# Side-chain replacements in a nanobody directed at bacterial thioredoxin

Target, bacterial thioredoxin: MKMVKYVESIDEFKEYVGSGKVVMDFYAEWCGPCKMLTPVLEEVSKKLEGQVRIVKCDIDKFPEIASAFKVMSVPTLIYFQDGKAITAMSGYMPEPQLLNWISEAQKKAA

Starting nanobody, numbered sequentially along the chain: QVQLVESGGGLVQAEGSLRLSCLVSGDVEGLFNMGWYRQAPGKQREFVARIEALGDTKYADSVRGRFTISKDNSKKTLYLQMGSLQPEDTAVYYCRLESFGDYWGQGTQVTVSS

Backbone model:
Amino acid sequence: MKMVKYVESIDEFKEYVGSGKVVMDFYAEWCGPCKMLTPVLEEVSKKLEGQVRIVKCDIDKFPEIASAFKVMSVPTLIYFQDGKAITAMSGYMPEPQLLNWISEAQKKAA
Amino acid sequence: QVQLVESGGGLVQAEGSLRLSCLVSGDVEGLFNMGWYRQAPGKQREFVARIEALGDTKYADSVRGRFTISKDNSKKTLYLQMGSLQPEDTAVYYCRLESFGDYWGQGTQVTVSS
């Protein structure tokens, strides 16, 4: 079973972000840095299992979602908590920095 | 700094209509979730209507069918069209924005006379 989930429909996106703690990775198939970020996301997902869910959304498949959240570049990560978009960042980052970003995002949500 | 400014309130007779506006200013990345709340004197602030980032709307039972929430992202403005107004709708109406932050307006008074 994959630890990182992929959005397959608009309704599924709404379900993922509607409750709990979620990092949404907006990506594209043509995006090199997005490909580099995927293994980092997989490792972080393992470390945060049961705490923060990591989900990926293809902006070419779901342009309406990308537009609604003003995603202008890829990769863009948005941290959602309890249905609220808390903070975002763009670009690749290695695992220690990503873990720190998630920790800071959780503090902003508290 | 993000600011929300409500307008369009006033005094109206029962069965009348009003349209409230909420202008969002400042450095906001997007109008994700927005809503209207109201507070009558001596009562707790209560939910009225919400419009989500992807366009879904929700209404309190007491206003369903009479009020319509909408937004115009290009104008950074949230609207509440209020019809068939009753004295029980008298309250201060507050705009709320959930973006990368939780923001509230100062409110606009709606008074419905019988």
């Amino acid at each position: 079973m994959k630890m990182v989930k992929y959005v397959e429909s608009i309704d599924e996106f709404k379900e993922y972000v509607g409750s709990g703690k979620v990092v949404m990775d907006f990506y594209a198939e043509w995006c090199g840095p997005c490909k580099m970020l995927t293994p980092v996301l997989e490792e972080v997902s393992k470390k945060l299992e049961g705490q923060v869910r990591i989900v990926k959304c293809d902006i070419d498949k779901f342009p309406e979602i990308a537009s609604a959240f003003k995603v202008m570049s890829v990769p863009t990560l948005i941290y959602f908590q309890d249905g609220k978009a808390i903070t975002a960042m763009s670009g690749y980052m290695p695992e220690p920095q990503l873990l720190n970003w998630i920790s800071e995002a959780q503090k902003k949500a508290a | 700094q993000v600011q929300l400014v409500e307008s369009g309130g006033g005094l109206v007779q029962a069965e009348g209509s009003l349209r409230l506006s909420c202008l969002v200013s400042g450095d906001v990345e997007g109008l994700f979730n927005m809503g209207w709340y109201r507070q009558a004197p001596g009562k707790q602030r209560e939910f009225v209507a919400r419009i989500e980032a992807l366009g879904d709307t929700k209404y309190a039972d007491s206003v369903r069918g009479r009020f319509t929430i909408s937004k115009d992202n290009s104008k950074k403005t949230l609207y509440l069209q209020m019809g068939s107004l009753q004295p029980e709708d008298t309250a201060v109406y507050y705009c709320r924005l959930e973006s990368f932050g939780d923001y509230w307006g100062q409110g606009t008074q709606v008074t419905v006379s019988s």

All structures and binding outcomes described here were computed rather than measured.

## 1. N33R/D56S

The first round, N33R/D56S, gave higher predicted affinity and became the working design. In CDR1, Asn33 had only grazed target Gly83, whereas the longer arginine packed against it and hydrogen-bonded to the backbone of target Asp82. In CDR2, Ser56 gave up the aspartate's salt bridge to target Lys14. Binder Glu98 gained one to target Lys84, so the new contacts may have outweighed that loss.

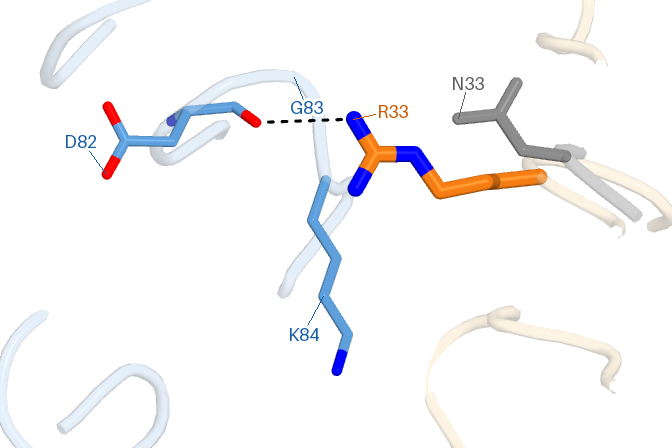
N33R beside target Asp82, Gly83 and Lys84, with the old side chain gray, the new one orange and target residues blue. Here and below, any dashes link polar atoms that lie close in one sampled model; some don't hold up in repeat predictions, and the text doesn't count them.

## 2. V28E/E29P

V28E/E29P ranked better and was carried forward. Glu28, unlike the valine, reached target Lys70, though both it and Pro29 only brushed that loop residue. In CDR3, Phe100 gained a backbone hydrogen bond with target Ala85. Proline may have stiffened CDR1 favorably, but neither replacement was tested alone.

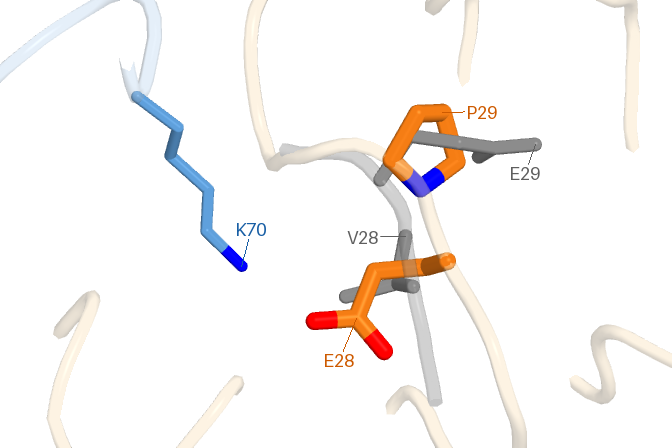
V28E and E29P with target Lys70.

## 3. E52Y/A53V

With E52Y/A53V, the nanobody was far less likely to bind, by the model. Binder Glu52 had skimmed target Gly83, and Ala53 had rested on target Phe69. No reliable pose emerged, perhaps because the larger side chains crowded CDR2.

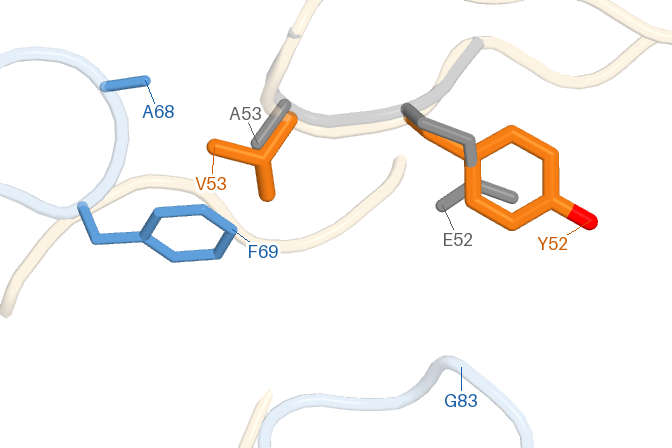
E52Y/A53V laid onto the earlier pose, with target Ala68, Phe69 and Gly83.

## 4. F32W/F100V

F32W/F100V was predicted to bind worse. Binder Phe32 had packed on target Phe69 and Ala85; tryptophan added Ile78, Thr87, Ala88 and a hydrogen bond to the Phe69 backbone. Val100, however, lost the phenylalanine's packing on target Ile78 and Ala85 through Ala88, along with its backbone bond. The larger ring in CDR1 apparently could not replace the one removed from CDR3.

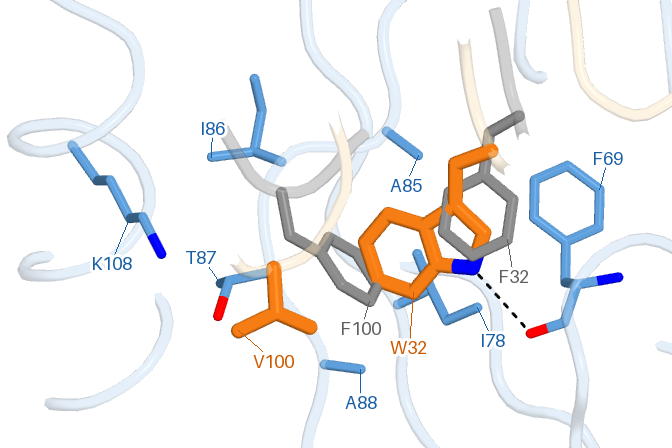
F32W/F100V with target Phe69, Ile78, Ala85 through Ala88 and Lys108.

## 5. L54I/E98D

Predicted affinity was far lower for L54I/E98D, which could not be placed with confidence. Binder Leu54 had nestled among target Phe13, Lys14, Ile65 and Ala68, while Glu98 only grazed target Lys84 in the working design. Isoleucine branches nearer the backbone and may have fitted this helical patch poorly, although the shorter acid could also have contributed.

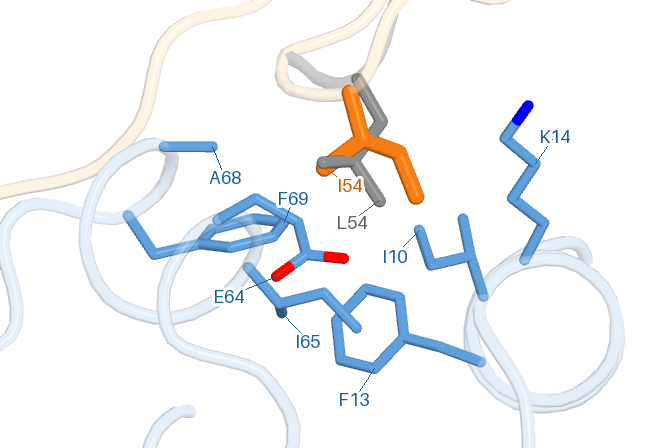
L54I among target Phe13, Lys14, Ile65, Ala68 and their neighbors.

## 6. A53G/S56A/F100Y

A53G/S56A/F100Y ranked far worse and yielded no dependable pose. Glycine removed the methyl group that had met target Phe69 and probably loosened CDR2. The other replacements removed a hydroxyl near target Lys14 and added one to the ring lying along the target strand.

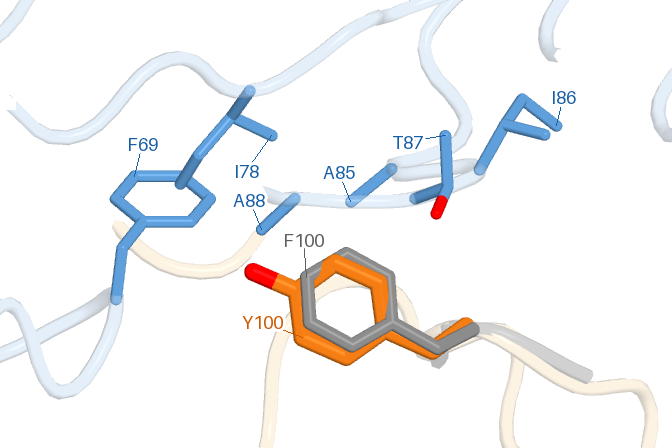
F100Y with target Phe69, Ile78 and Ala85 through Ala88.

## 7. G30E/A53F/F100S

For G30E/A53F/F100S, the model made binding far less likely and settled on no pose. Binder Gly30, near target Lys70, acquired a charge, and Ala53 became bulky beside target Phe69. Ser100 offered little nonpolar surface to the strand. Any of these could have been responsible.

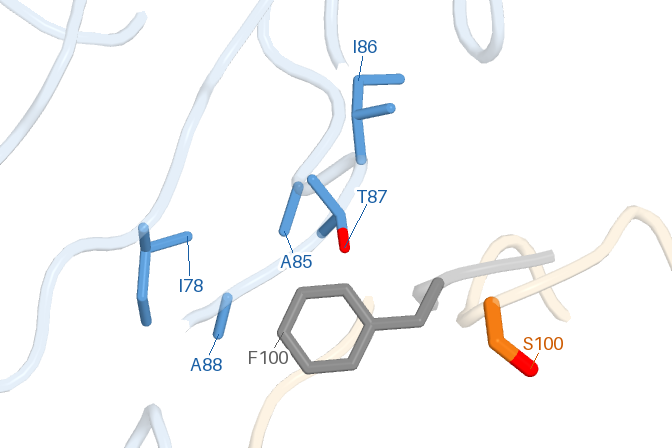
F100S laid onto the earlier pose, with target Ile78 and Ala85 through Ala88.

## 8. G30W/F32L/S99M

G30W/F32L/S99M was predicted to bind far worse, and its placement was uncertain. Large side chains replaced binder Gly30 and Ser99, which had lightly touched target Lys70 and Ala85, respectively. Leu32 remained hydrophobic but lacked the flat ring that had met target Phe69.

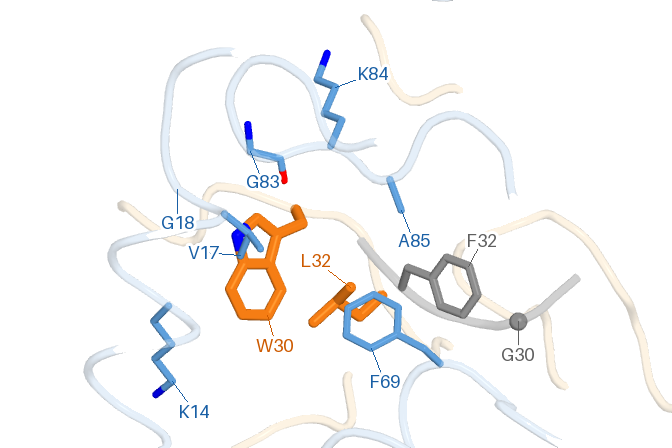
G30W and F32L with target residues including Phe69, Gly83, Lys84 and Ala85.

## 9. F32M/R33K

F32M/R33K also ranked far worse, with no trustworthy pose. Binder Phe32 had covered target Phe69 and Ala85, and Arg33 had lain against target Gly83. Hydrophobicity and charge were conserved, suggesting that the shape of the ring, the guanidinium group or both mattered.

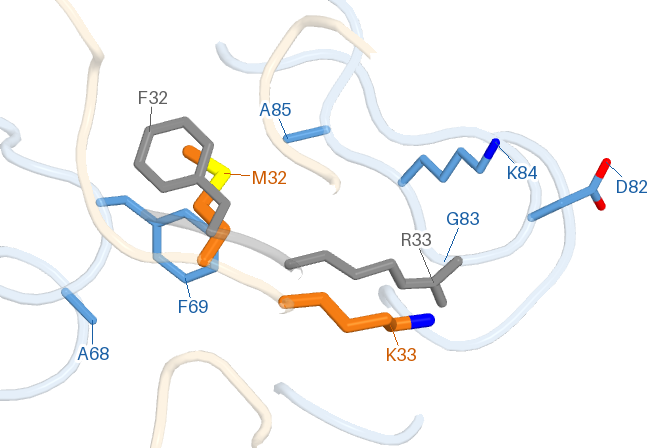
F32M/R33K with target Ala68, Phe69 and Asp82 through Ala85.

## 10. F32W/S99D

F32W/S99D lowered predicted affinity sharply. Binder Asp99 packed on target Ala85 and hydrogen-bonded to its backbone, where serine had scarcely reached. Yet Trp32 held no steady contact, and binder Phe100 lost target Ala88. Tryptophan's extensive packing in round 4 may therefore have depended on space vacated at position 100.

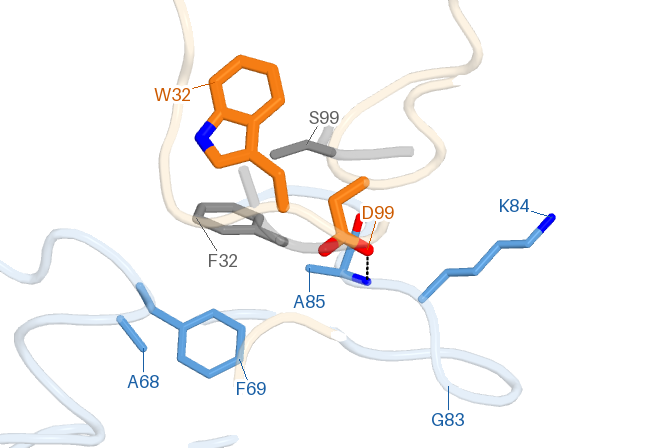
F32W/S99D with target Ala68, Phe69 and Gly83 through Ala85.

## 11. E28D/P29I

By the model, E28D/P29I was far less likely to bind, and no firm pose resulted. Both original residues had only brushed target Lys70, so contacts explained little. A change in CDR1 conformation was one possibility.

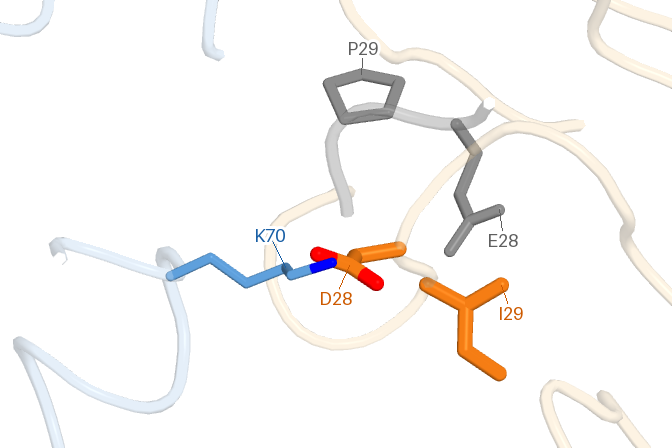
E28D/P29I laid onto the earlier pose, with target Lys70.

## 12. S56A/F100Y

S56A/F100Y ranked worse than the working design. Binder Tyr100 kept the phenylalanine's packing and backbone bond, and Ala56 lost only a faint touch on target Lys14, leaving the decline largely unexplained. Round 6 had differed only by A53G and fared far worse, which pointed to a role for binder Ala53.

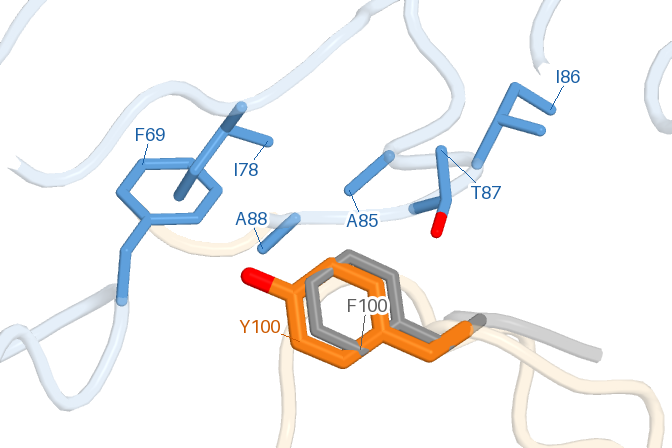
F100Y beside target Phe69, Ile78 and Ala85 through Ala88.

## 13. L54P/S56L

Predicted affinity fell steeply with L54P/S56L, and no pose was assigned confidently. Proline shortened the side chain that had met the target helices and constrained the CDR2 backbone. Leu56 added nonpolar bulk near target Lys14.

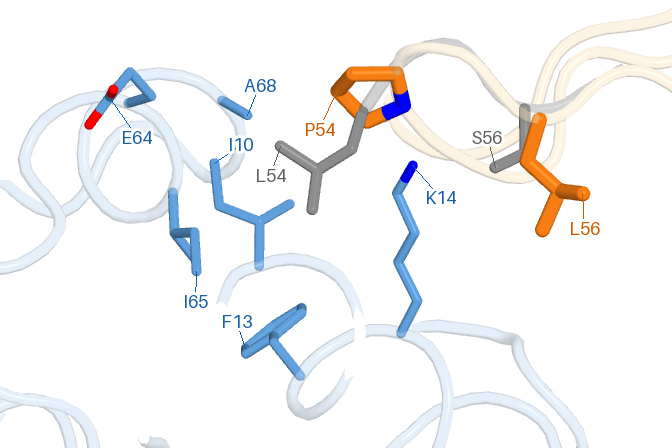
L54P/S56L laid onto the earlier pose, with target residues including Phe13, Lys14, Ile65 and Ala68.

## 14. G30S/R33S/F100L

G30S/R33S/F100L was predicted to bind far worse and lacked a reliable pose. It removed glycine's flexibility near target Lys70, arginine's reach toward target Gly83 and the aromatic ring on the strand. These effects could not be separated.

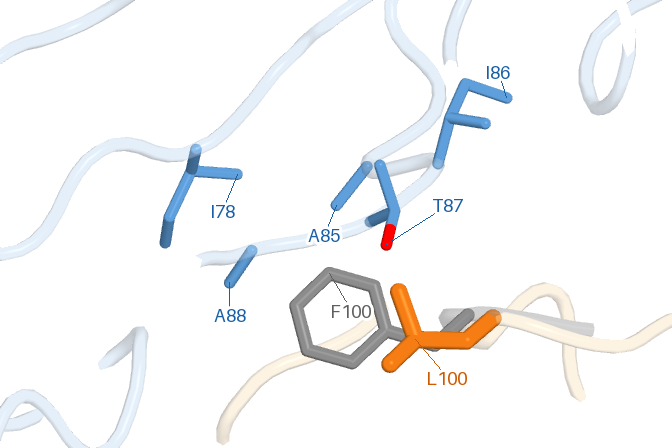
F100L laid onto the earlier pose, with target Ile78 and Ala85 through Ala88.

## 15. S56Q/R96K/F100Y

S56Q/R96K/F100Y was predicted to bind better and became the working design. Binder Gln56 packed on target Lys14, which serine had hardly reached. Tyr100 kept the strand packing and backbone bond but lost target Ile78. Lys96, unlike the arginine, sat near the like charge of target Lys84, which nevertheless gained packing from binder Arg33 and a salt bridge from binder Asp102. Because F100Y had also appeared in poorer variants, the gain plausibly involved the other replacements.

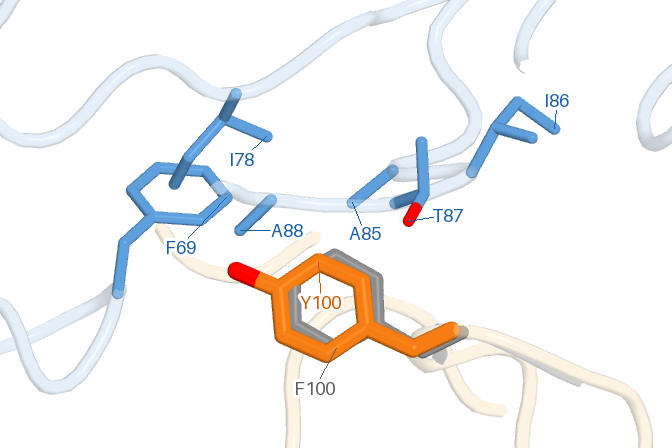
F100Y alongside target Phe69, Ile78 and Ala85 through Ala88.

## 16. G30S/E98Y

G30S/E98Y ranked far worse than the new working design. Binder Tyr98 still packed on target Lys84 but could not form the glutamate's salt bridge. Ser30 grazed target Lys70 as glycine had. The salt bridge that binder Glu28 had by then formed with that lysine disappeared, as did the Tyr100 backbone bond, suggesting a wider disturbance.

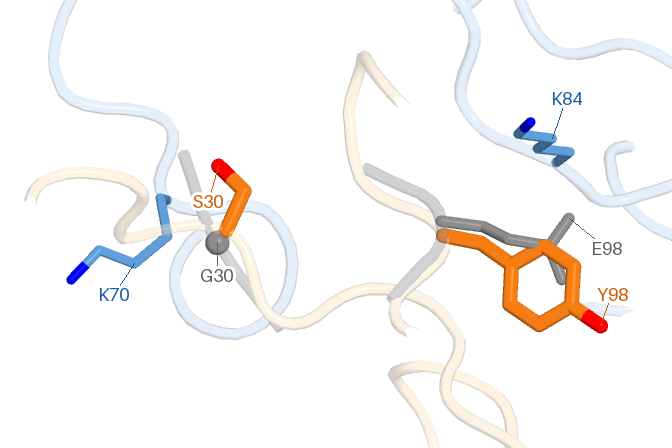
G30S/E98Y with target Lys70 and Lys84.

## 17. P29V/Y100I

The P29V/Y100I variant was far less likely to bind, by the model. Binder Val29 lost touch with target Lys70, while Ile100 gained target Ile78 but lost Ile86, Ala88 and the backbone bond. The pose shifted, bringing binder Leu31 onto the target helices. This apparently did not offset the contacts lost by binder Glu28, Phe32 and Arg33.

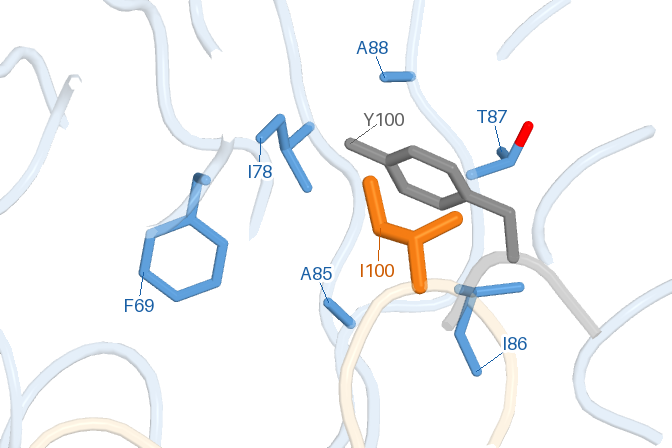
Y100I with target Phe69, Ile78 and Ala85 through Ala88.

## 18. G30D/R33Q

G30D/R33Q gave far lower predicted affinity and no credible pose. Binder Arg33 had bonded to the target Asp82 backbone and packed on Gly83 and Lys84, an arrangement that shorter, neutral glutamine may not have sustained. An acid at position 30 brought no evident benefit from nearby target Lys70.

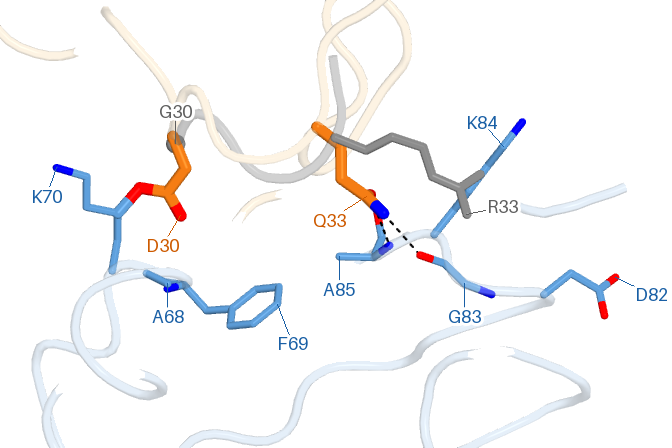
G30D/R33Q with target Ala68 through Lys70 and Asp82 through Ala85.

## 19. E28V/R33P/Y100F

E28V/R33P/Y100F ranked far worse and could not be positioned reliably. Valine removed the charge paired with target Lys70, and proline removed the side chain reaching target Asp82. Phe100 had served earlier working designs, so the CDR1 replacements were the likelier cause.

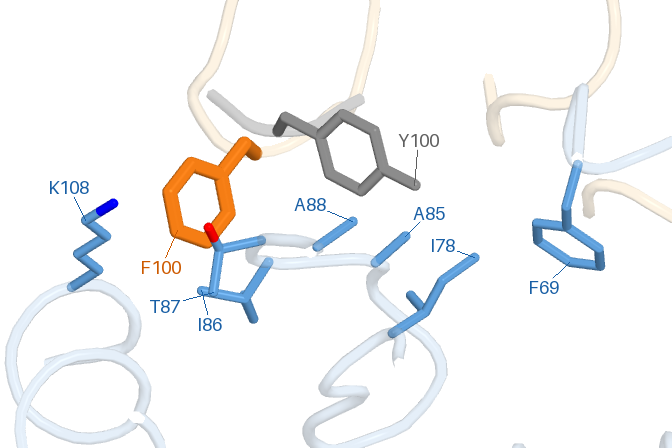
Y100F laid onto the earlier pose, with target residues including Phe69, Ile78 and Ala85 through Ala88.

## The final design and the preferences of the target

The best design came from round 15 and carried V28E/E29P/N33R/D56Q/R96K/F100Y. It ranked far better than the starting nanobody, and its interface was predicted with confidence.

Final sequence: QVQLVESGGGLVQAEGSLRLSCLVSGDEPGLFRMGWYRQAPGKQREFVARIEALGQTKYADSVRGRFTISKDNSKKTLYLQMGSLQPEDTAVYYCKLESYGDYWGQGTQVTVSS

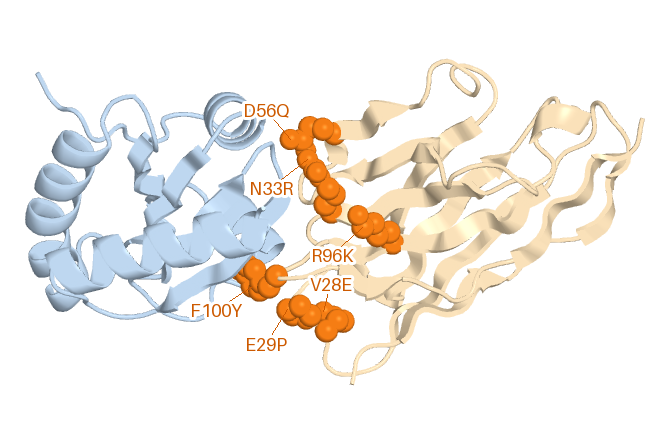
The final complex, with the target pale blue, the binder pale orange and side chains that differ from the start as orange spheres.

The predictions favored a closely fitted hydrophobic core. Binder Phe32 and the small Ala53 met target Phe69, while Leu54 lay against the helical patch of Phe13, Lys14, Ile65 and Ala68. Position 100 favored phenylalanine or tyrosine along target Ala85 through Ala88, with a backbone hydrogen bond to Ala85.

Around this core, the predictions favored polar side chains with reach: binder Arg33 toward the target Asp82 backbone, Gln56 against target Lys14, Glu28 paired with target Lys70, and Glu98 and Asp102 paired with target Lys84.

They disfavored designs that replaced binder Gly30, Pro29, Phe32, Arg33 or Leu54, resized Ala53, altered Glu98 or removed the ring at position 100. Because replacements were made in groups, these cautions applied more firmly to the combinations than to any single residue.